# An antibody interface on an ArsR-type protein

How can an antibody cover a surface where charged and greasy side chains sit side by side? Burying nonpolar groups generally pays, but a charge stripped of water needs a new partner. A mostly helical site on the HTH arsR-type domain-containing protein from Ligilactobacillus poses this problem.

Target sequence: MMTVGSGLSSRQSKILNDFENELDVLTALADDKRQHLITLLCEHSREGLTVSEITRMMPITQPAVSHHLKILRKAGLVTYDKRGLESIYRLTLREPFERLEKNIHAMSVWIN

Starting antibody Fv: VH: QVQLQESGPGLVKPSETLSLTCTVSGFNSSYYMVHWVRQAPGKGLEWLGVITPFGSTYYNTPFTSRLTISVDTSKNQFSLKLSSVTAADTAVYYCAREYPMSPDHWGQGTLVTVSS VL: EIVLTQSPDFQSVTPKEKVTITCRASQSVSTHLHWYQQKPDQSPKLLIKHASTLQSGIPSRFSGSGSGTDFTLTINSLEAEDAATYYCQQSNNRPDTFGQGTKLEIK

Co-folded model of the target and the binder:
């Protein structure tokens, strides 16, 4: 949370704070493996993918895939459903991206 | 509609390089695994190798020194090269797209005969 | 390398009978075992994926079961068009491998 002096309005202070709250999403997107993972899940959006299926397609280990999925899930960018003993992952980009878009727009308009 | 079509010379001389192309449509070649499988006349299916969406290739052990699989994403084409062929390499060669974990669409196959 | 052993190698069967084909893996492949049908002069056709999931467009007389090392393909009421060679394939460990095939003929 940013402490603001007399140089920023209440609106500007809220906009900067809301943007800081996007850190989990921005951090999750700032990795080439996680971007590749999102791309795979986008292409297979109808059926989703399991950890084993993702591992088969990527040049990284299954523990590394699971680690990346955990980061994406914590940021709200993926979710999963159980099908038997496996978890099927899917993208949940809409709400986080709409929020990020709104916050970036506010920055560009109100924070010069 | 997903389609795969193998093409190449039907006859290759011993010791030369067998070169095949798999032209695909109905899916983006950058995001799916494509396998090569062959079948000698009257025999079973033999897995040759696969190329993954991010360009990694994996080859069946007997072929690691002779086999190259590649992709040209701008042409939606996969390629197979098998060097130093012998009569034992005579087979129908298939390419197949994998839709998570199983090849679900196969080309028609192309017969390659290795003969003098 | 995971070896897949199918049984039987060959079977001659009367129409309308139940047919069972087995596939045994040399080590666990979880449920990453798939079944294909290949008719003479045709490419293989996916029947069952992930041990038991029927592929779209495949008749319901086909079913699959198993996990780990022991898998079964069942044709509940054999039709004349089911005369073909059947293969199991595993995708759990590279290299991917196929069983040796089971040829079904109609009496």
């Amino acid at each position: 949370m940013m402490t603001v002096g007399s140089g920023l309005s209440s609106r500007q202070s809220k906009i900067l704070n809301d943007f800081e709250n996007e850190l989990d999403v921005l951090t999750a997107l700032a990795d080439d493996k996680r971007q590749h993972l999102i791309t795979l899940l986008c292409e297979h959006s109808r059926e989703g993918l399991t950890v084993s299926e993702i591992t088969r397609m990527m040049p990284i280990t299954q523990p590394a895939v699971s680690h990346h999925l955990k980061i994406l899930r914590k940021a709200g960018l993926v979710t999963y459903d159980k099908r038997g003993l496996e978890s099927i992952y899917r993208l949940t980009l809409r709400e986080p991206f709409e929020r990020l878009e709104k916050n970036i727009h506010a920055m560009s308009v109100w924070i010069n | 509609q997903v389609q795969l079509q193998e093409s190449g010379p039907g006859l290759v001389k011993p010791s030369e390089t067998l070169s095949l192309t798999c032209t695909v449509s109905g899916f983006n070649s950058s995001y799916y695994m494509v396998h090569w499988v062959r079948q000698a006349p009257g025999k079973g299916l033999e897995w040759l190798g696969v190329i993954t969406p991010f360009g990694s290739t994996y080859y069946n052990t007997p072929f690691t020194s002779r086999l190259t699989i590649s992709v040209d994403t701008s042409k939606n084409q996969f390629s197979l090269k098998l060097s130093s062929v012998t009569a034992a390499d005579t087979a129908v060669y298939y390419c197949a797209r994998e839709y998570p974990m199983s090849p679900d669409h196969w080309g028609q196959g192309t017969l390659v005969t290795v003969s003098s | 390398e995971i070896v897949l052993t199918q049984s039987p190698d060959f079977q001659s069967v009367t129409p309308k009978e139940k047919v069972t084909i087995t596939c045994r893996a040399s080590q666990s492949v979880s449920t990453h075992l798939h079944w294909y049908q290949q008719k003479p002069d045709q490419s293989p056709k996916l029947l069952i994926k992930h041990a038991s999931t029927l592929q779209s467009g495949i008749p319901s007389r086909f079913s699959g079961s198993g996990s780990g090392t022991d898998f079964t393909l069942t044709i509940n009421s054999l039709e004349a068009e089911d005369a073909a060679t059947y293969y199991c394939q595993q995708s759990n460990n590279r290299p991917d491998t196929f069983g040796q095939g089971t040829k079904l003929e109609i009496k």

All structures here are computer models, and the effects on binding are predicted from them rather than measured. Binder residues carry H: for the heavy chain or L: for the light chain, while target residues have no prefix. Numbering runs sequentially along each chain. Each step is compared with the parent sequence, the best design up to that point.

## Around target Arg56

H:Met33, in CDR-H1, rests against the target's Arg56 and Met57. What happens with H:p.Met33Ser?

Prediction: The change is strongly disfavored by the calculation, and methionine stays. No reliable bound arrangement emerges, so new contacts cannot be read. Serine is probably too short and polar to cover the same surface.

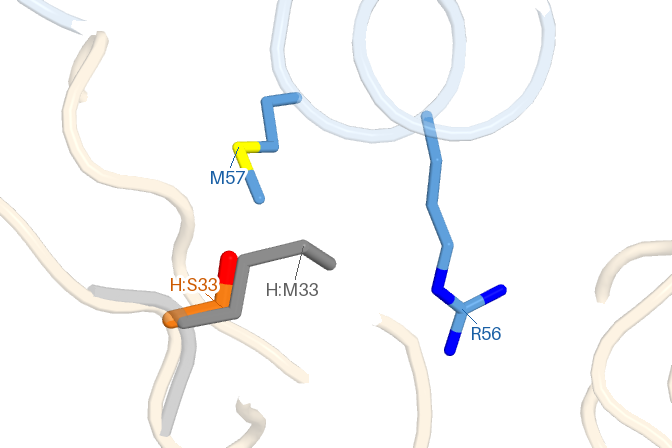
H:p.Met33Ser is overlaid on the parent pose beside Arg56 and Met57, with the old side chain gray, the new one orange and target residues blue. Only one of the repeated predictions is pictured each time, with dashes for its possible hydrogen bonds; only those that persist from model to model count as bonds in the text.

L:Arg94, in CDR-L3, hydrogen-bonds to the backbone of Arg56 but also brings like charges together. How does L:p.Arg94Gly fare?

Prediction: Predicted affinity is far lower, and the variant cannot be placed with confidence. Losing the hydrogen bond and loosening the loop may cost more than any relief from repulsion.

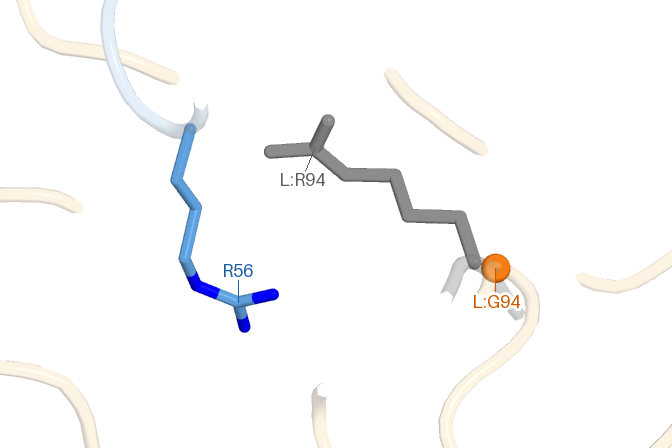
L:p.Arg94Gly is overlaid on the parent pose near Arg56.

## The target's glutamates and their surroundings

H:Tyr32, in CDR-H1, lies against Glu43 and His44. What follows when H:p.Tyr32Phe removes its hydroxyl?

Prediction: This is predicted to be harmless but no improvement, so tyrosine stays. Phenylalanine keeps the His44 contact without that to Glu43, suggesting that the ring suffices in this background.

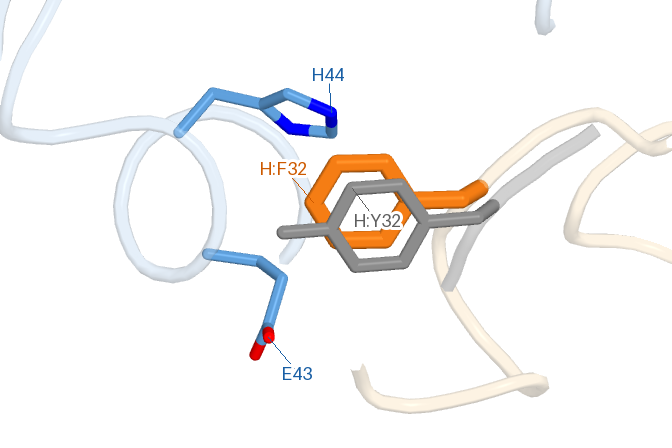
H:p.Tyr32Phe is shown with Glu43 and His44.

H:Pro100, in CDR-H3, sits against Glu53. What would you expect from H:p.Pro100His?

Prediction: The change is predicted to boost binding greatly, and it enters the parent sequence. Histidine touches Glu47 and Glu53 and hydrogen-bonds to both. The gain likely comes from offering these carboxylates hydrogen-bond donors, which proline lacks.

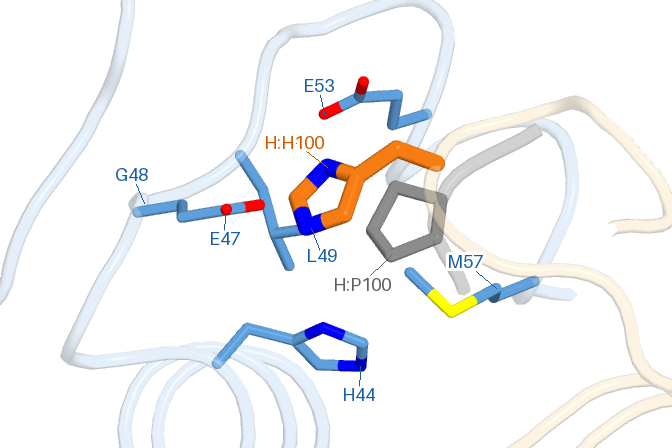
H:p.Pro100His appears among His44, Glu47, Gly48, Leu49, Glu53 and Met57.

L:Asp96, in CDR-L3, forms a salt bridge with Arg56. What does lengthening it through L:p.Asp96Glu do?

Prediction: Predicted affinity is lower, so aspartate remains. The bridge survives, but the parent's hydrogen bond from H:Tyr32 to Glu43 disappears, as does the contact of H:Met101 with Ser52. Accommodating the extra methylene may shift the wider interface.

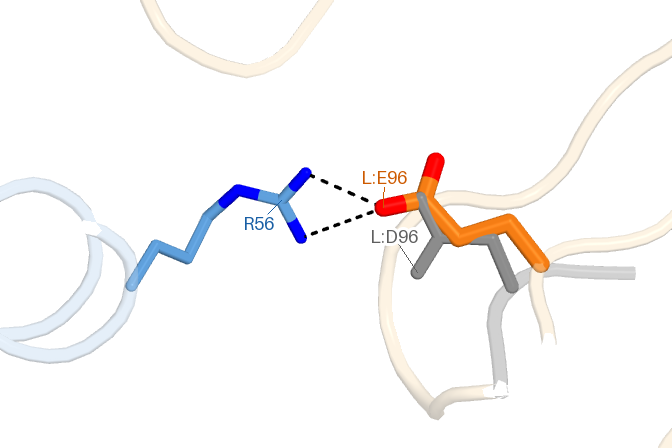
L:p.Asp96Glu is drawn beside Arg56.

H:Asn28, in CDR-H1, only grazes Glu43. How does the larger side chain of H:p.Asn28Tyr compare?

Prediction: It is predicted to be harmful and is set aside. Tyrosine finds no consistent contact with the target, and the contacts do not explain the decline.

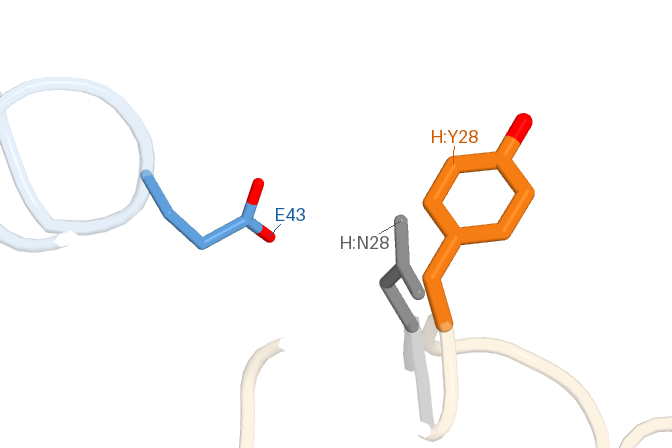
H:p.Asn28Tyr is shown with Glu43.

## Across CDR-L3, CDR-H2 and CDR-H3

L:Ser91, in CDR-L3, hydrogen-bonds to Arg56 through its own backbone. What comes of adding a negative charge with L:p.Ser91Asp?

Prediction: The calculation strongly disfavors it and yields no trustworthy complex. Although an acid might seem to suit arginine, this position may have little room beyond serine, and the neighboring acids could repel it.

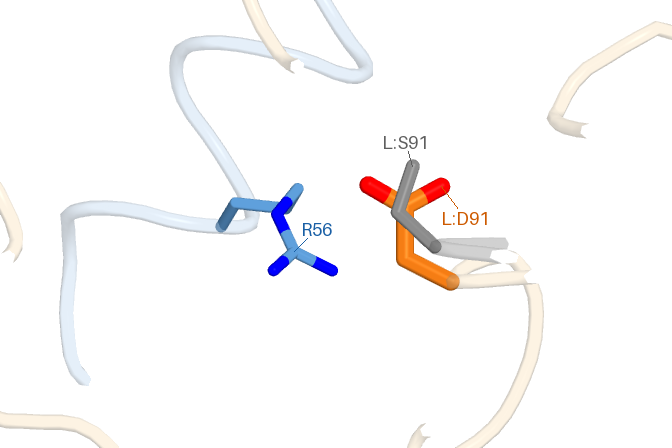
L:p.Ser91Asp is overlaid on the parent pose beside Arg56.

H:Phe54, in CDR-H2, leans on His36 and Leu40. What is the effect of H:p.Phe54Gln?

Prediction: It is predicted to diminish binding sharply, and the variant's placement is uncertain. A flexible, polar amide is probably a poor substitute for a broad ring on this helical patch.

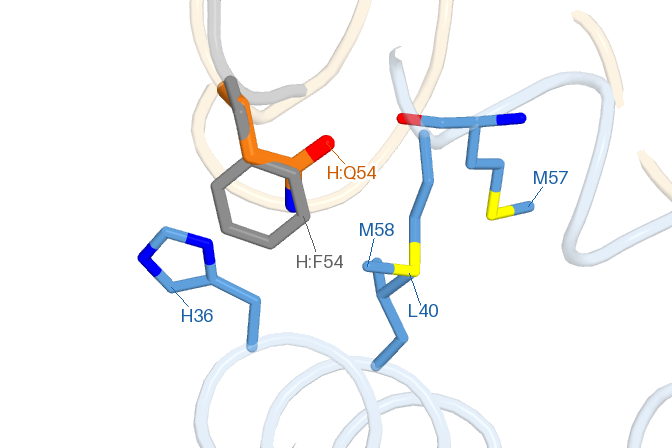
H:p.Phe54Gln appears with His36, Leu40, Met57 and Met58.

H:Met101, in CDR-H3, reaches across Ser52, Glu53 and Arg56. What happens when H:p.Met101Ala shortens it?

Prediction: Predicted affinity falls, and methionine is retained. Alanine merely brushes Glu53 and Arg56, so the likely cost is lost packing.

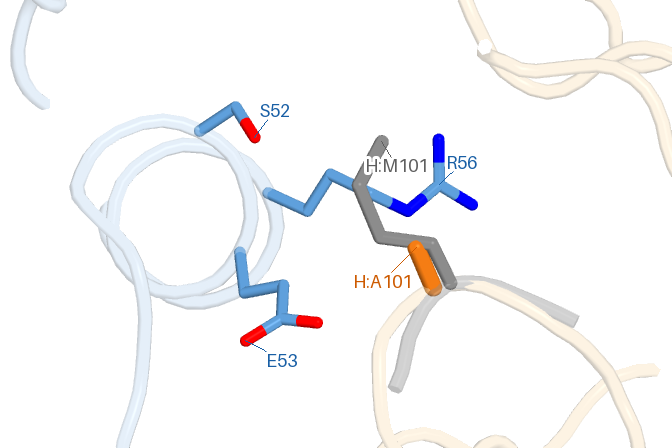
H:p.Met101Ala is drawn with Ser52, Glu53 and Arg56.

Return to L:Ser91 and its backbone hydrogen bond to Arg56. How does the uncharged replacement L:p.Ser91Gln fare?

Prediction: This too is predicted to be very harmful, so serine stays. The backbone bond persists, but H:Tyr32 loses its hydrogen bond to Glu43. With both aspartate and glutamine disfavored, size is a more plausible common cause than charge.

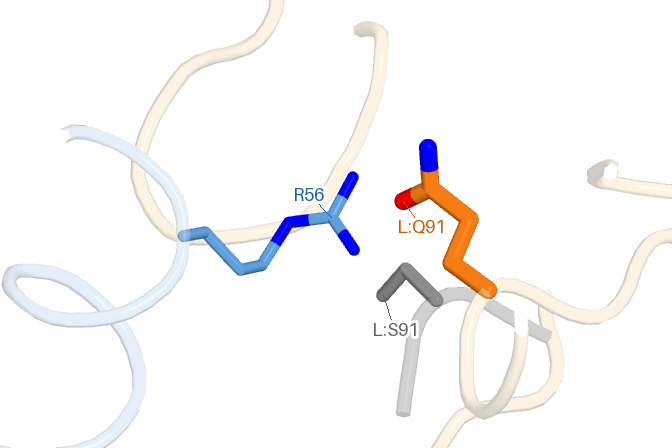
L:p.Ser91Gln is shown beside Arg56.

H:Pro53, in CDR-H2, nestles against Leu40 and Met57. What follows from H:p.Pro53Val?

Prediction: Predicted affinity is much lower, and proline is kept. Valine touches the same residues, yet the bond between H:Tyr32 and Glu43 is again lost. Proline may hold the loop in a shape that nonpolar character alone cannot supply.

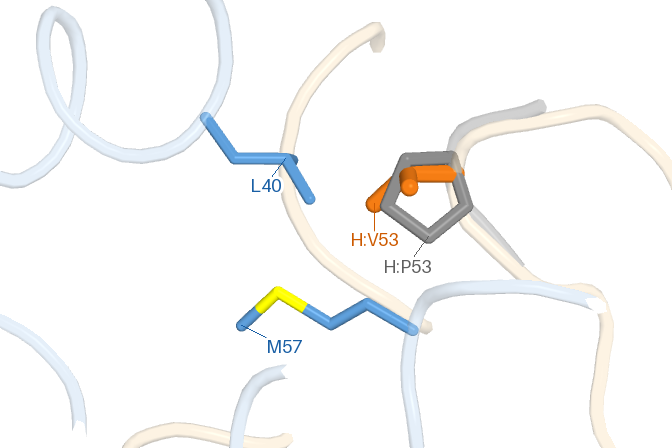
H:p.Pro53Val appears with Leu40 and Met57.

H:Tyr99, in CDR-H3, lies against Glu47 and hydrogen-bonds to it. What does the positive charge of H:p.Tyr99Lys bring?

Prediction: Computed binding is about the same, leaving the parent sequence unchanged. Lysine only skims Glu47, while H:Tyr31 gains a backbone hydrogen bond to His44. The loss and gain may offset each other.

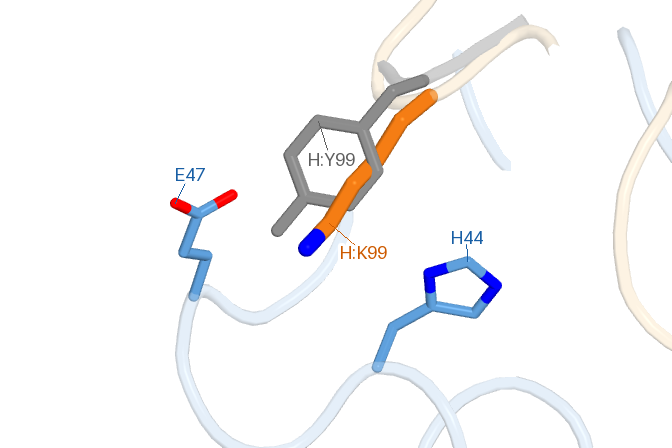
H:p.Tyr99Lys is drawn with His44 and Glu47.

## The heavy chain along the target's helices and loop

H:Thr52, in CDR-H2, makes only glancing contact with Arg56 and Met57. What would you expect from H:p.Thr52Ile?

Prediction: The change is predicted to be helpful and joins H:His100 in the parent sequence. Isoleucine settles against Met57, Met58 and Pro59. Its larger hydrocarbon side chain probably suits this nonpolar stretch better than threonine's hydroxyl does.

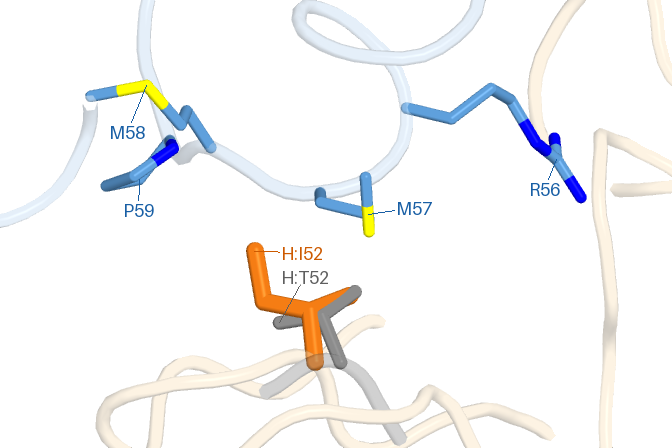
H:p.Thr52Ile is shown with Arg56, Met57, Met58 and Pro59.

H:Glu98, in CDR-H3, makes a salt bridge with Arg56. How does H:p.Glu98Tyr compare?

Prediction: The calculation heavily disfavors it, so glutamate stays. Tyrosine hardly meets Arg56, and new packing of L:Arg94 against that residue does not compensate. The missing charge partner is the likely cause.

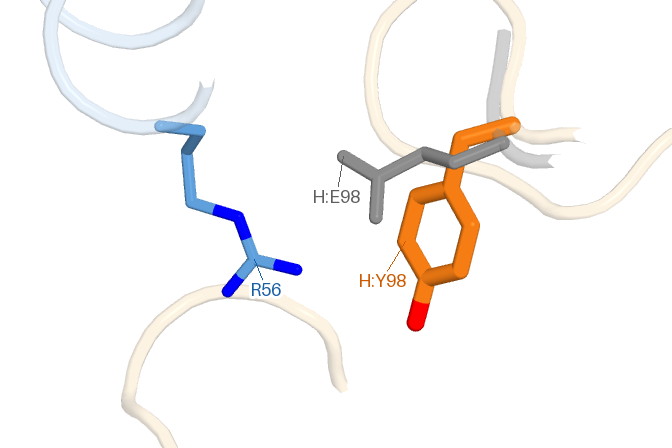
H:p.Glu98Tyr is drawn beside Arg56.

H:Tyr31, in CDR-H1, rests on Thr39 and Glu43. What happens with H:p.Tyr31Leu?

Prediction: Predicted affinity is higher, and the change is carried forward. Leucine touches the same residues, while H:Glu98 gains packing against Arg56. The smaller side chain may let the antibody seat more closely, though the local contacts alone do not explain the gain.

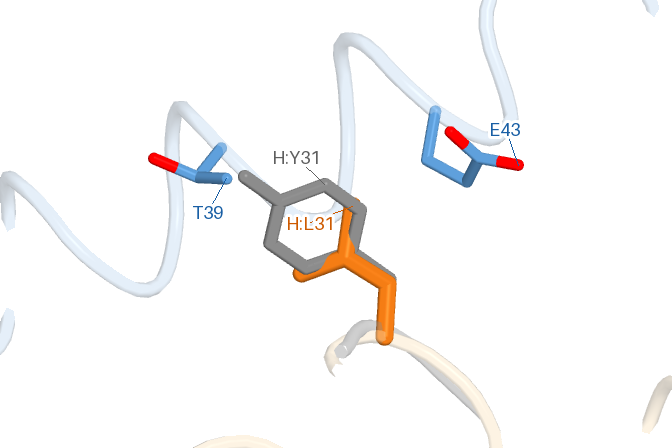
H:p.Tyr31Leu appears with Thr39 and Glu43.

## The whole interface

The best design combines H:p.Pro100His, H:p.Thr52Ile and H:p.Tyr31Leu. Its interface is modelled with confidence, and the calculation favors it by a wide margin over the start.

Final sequence: VH: QVQLQESGPGLVKPSETLSLTCTVSGFNSSLYMVHWVRQAPGKGLEWLGVIIPFGSTYYNTPFTSRLTISVDTSKNQFSLKLSSVTAADTAVYYCAREYHMSPDHWGQGTLVTVSS VL: EIVLTQSPDFQSVTPKEKVTITCRASQSVSTHLHWYQQKPDQSPKLLIKHASTLQSGIPSRFSGSGSGTDFTLTINSLEAEDAATYYCQQSNNRPDTFGQGTKLEIK

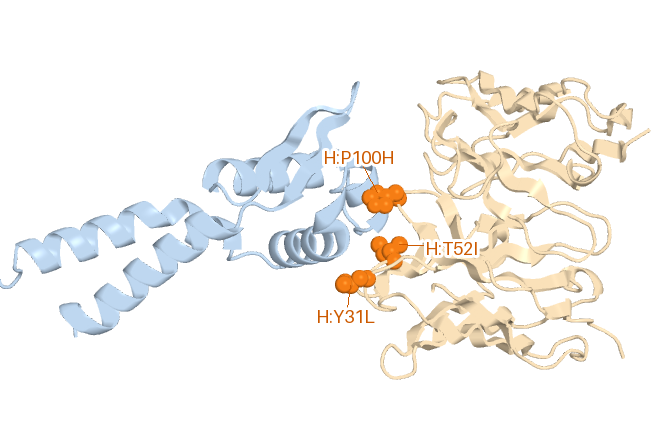
The final complex shows the target in pale blue and the binder in pale orange, with side chains that differ from the start as orange spheres.

What does this target want from a binder? The predictions favor surrounding Arg56 with salt bridges from H:Glu98 and L:Asp96, hydrogen bonds from L:Ser91 and L:Arg94, and the long nonpolar side chains of H:Met33 and H:Met101. Facing Glu47 and Glu53, they favor a hydrogen-bond donor, H:His100.

They also favor nonpolar cover from H:Ile52, H:Pro53 and H:Phe54 over the patch formed by His36, Leu40 and Met57 through Pro59, with H:Leu31 against Thr39 and Glu43. H:Tyr32 tolerates phenylalanine and H:Tyr99 tolerates lysine, at least in the backgrounds tested.

The calculations argue against trimming the binder's methionines, stripping away the partners of Arg56, making H:Phe54 polar or putting tyrosine in place of H:Asn28. They also disfavor enlarging L:Ser91 or L:Asp96 and exchanging H:Pro53 for valine, since a change can keep its local contacts and still lower predicted affinity.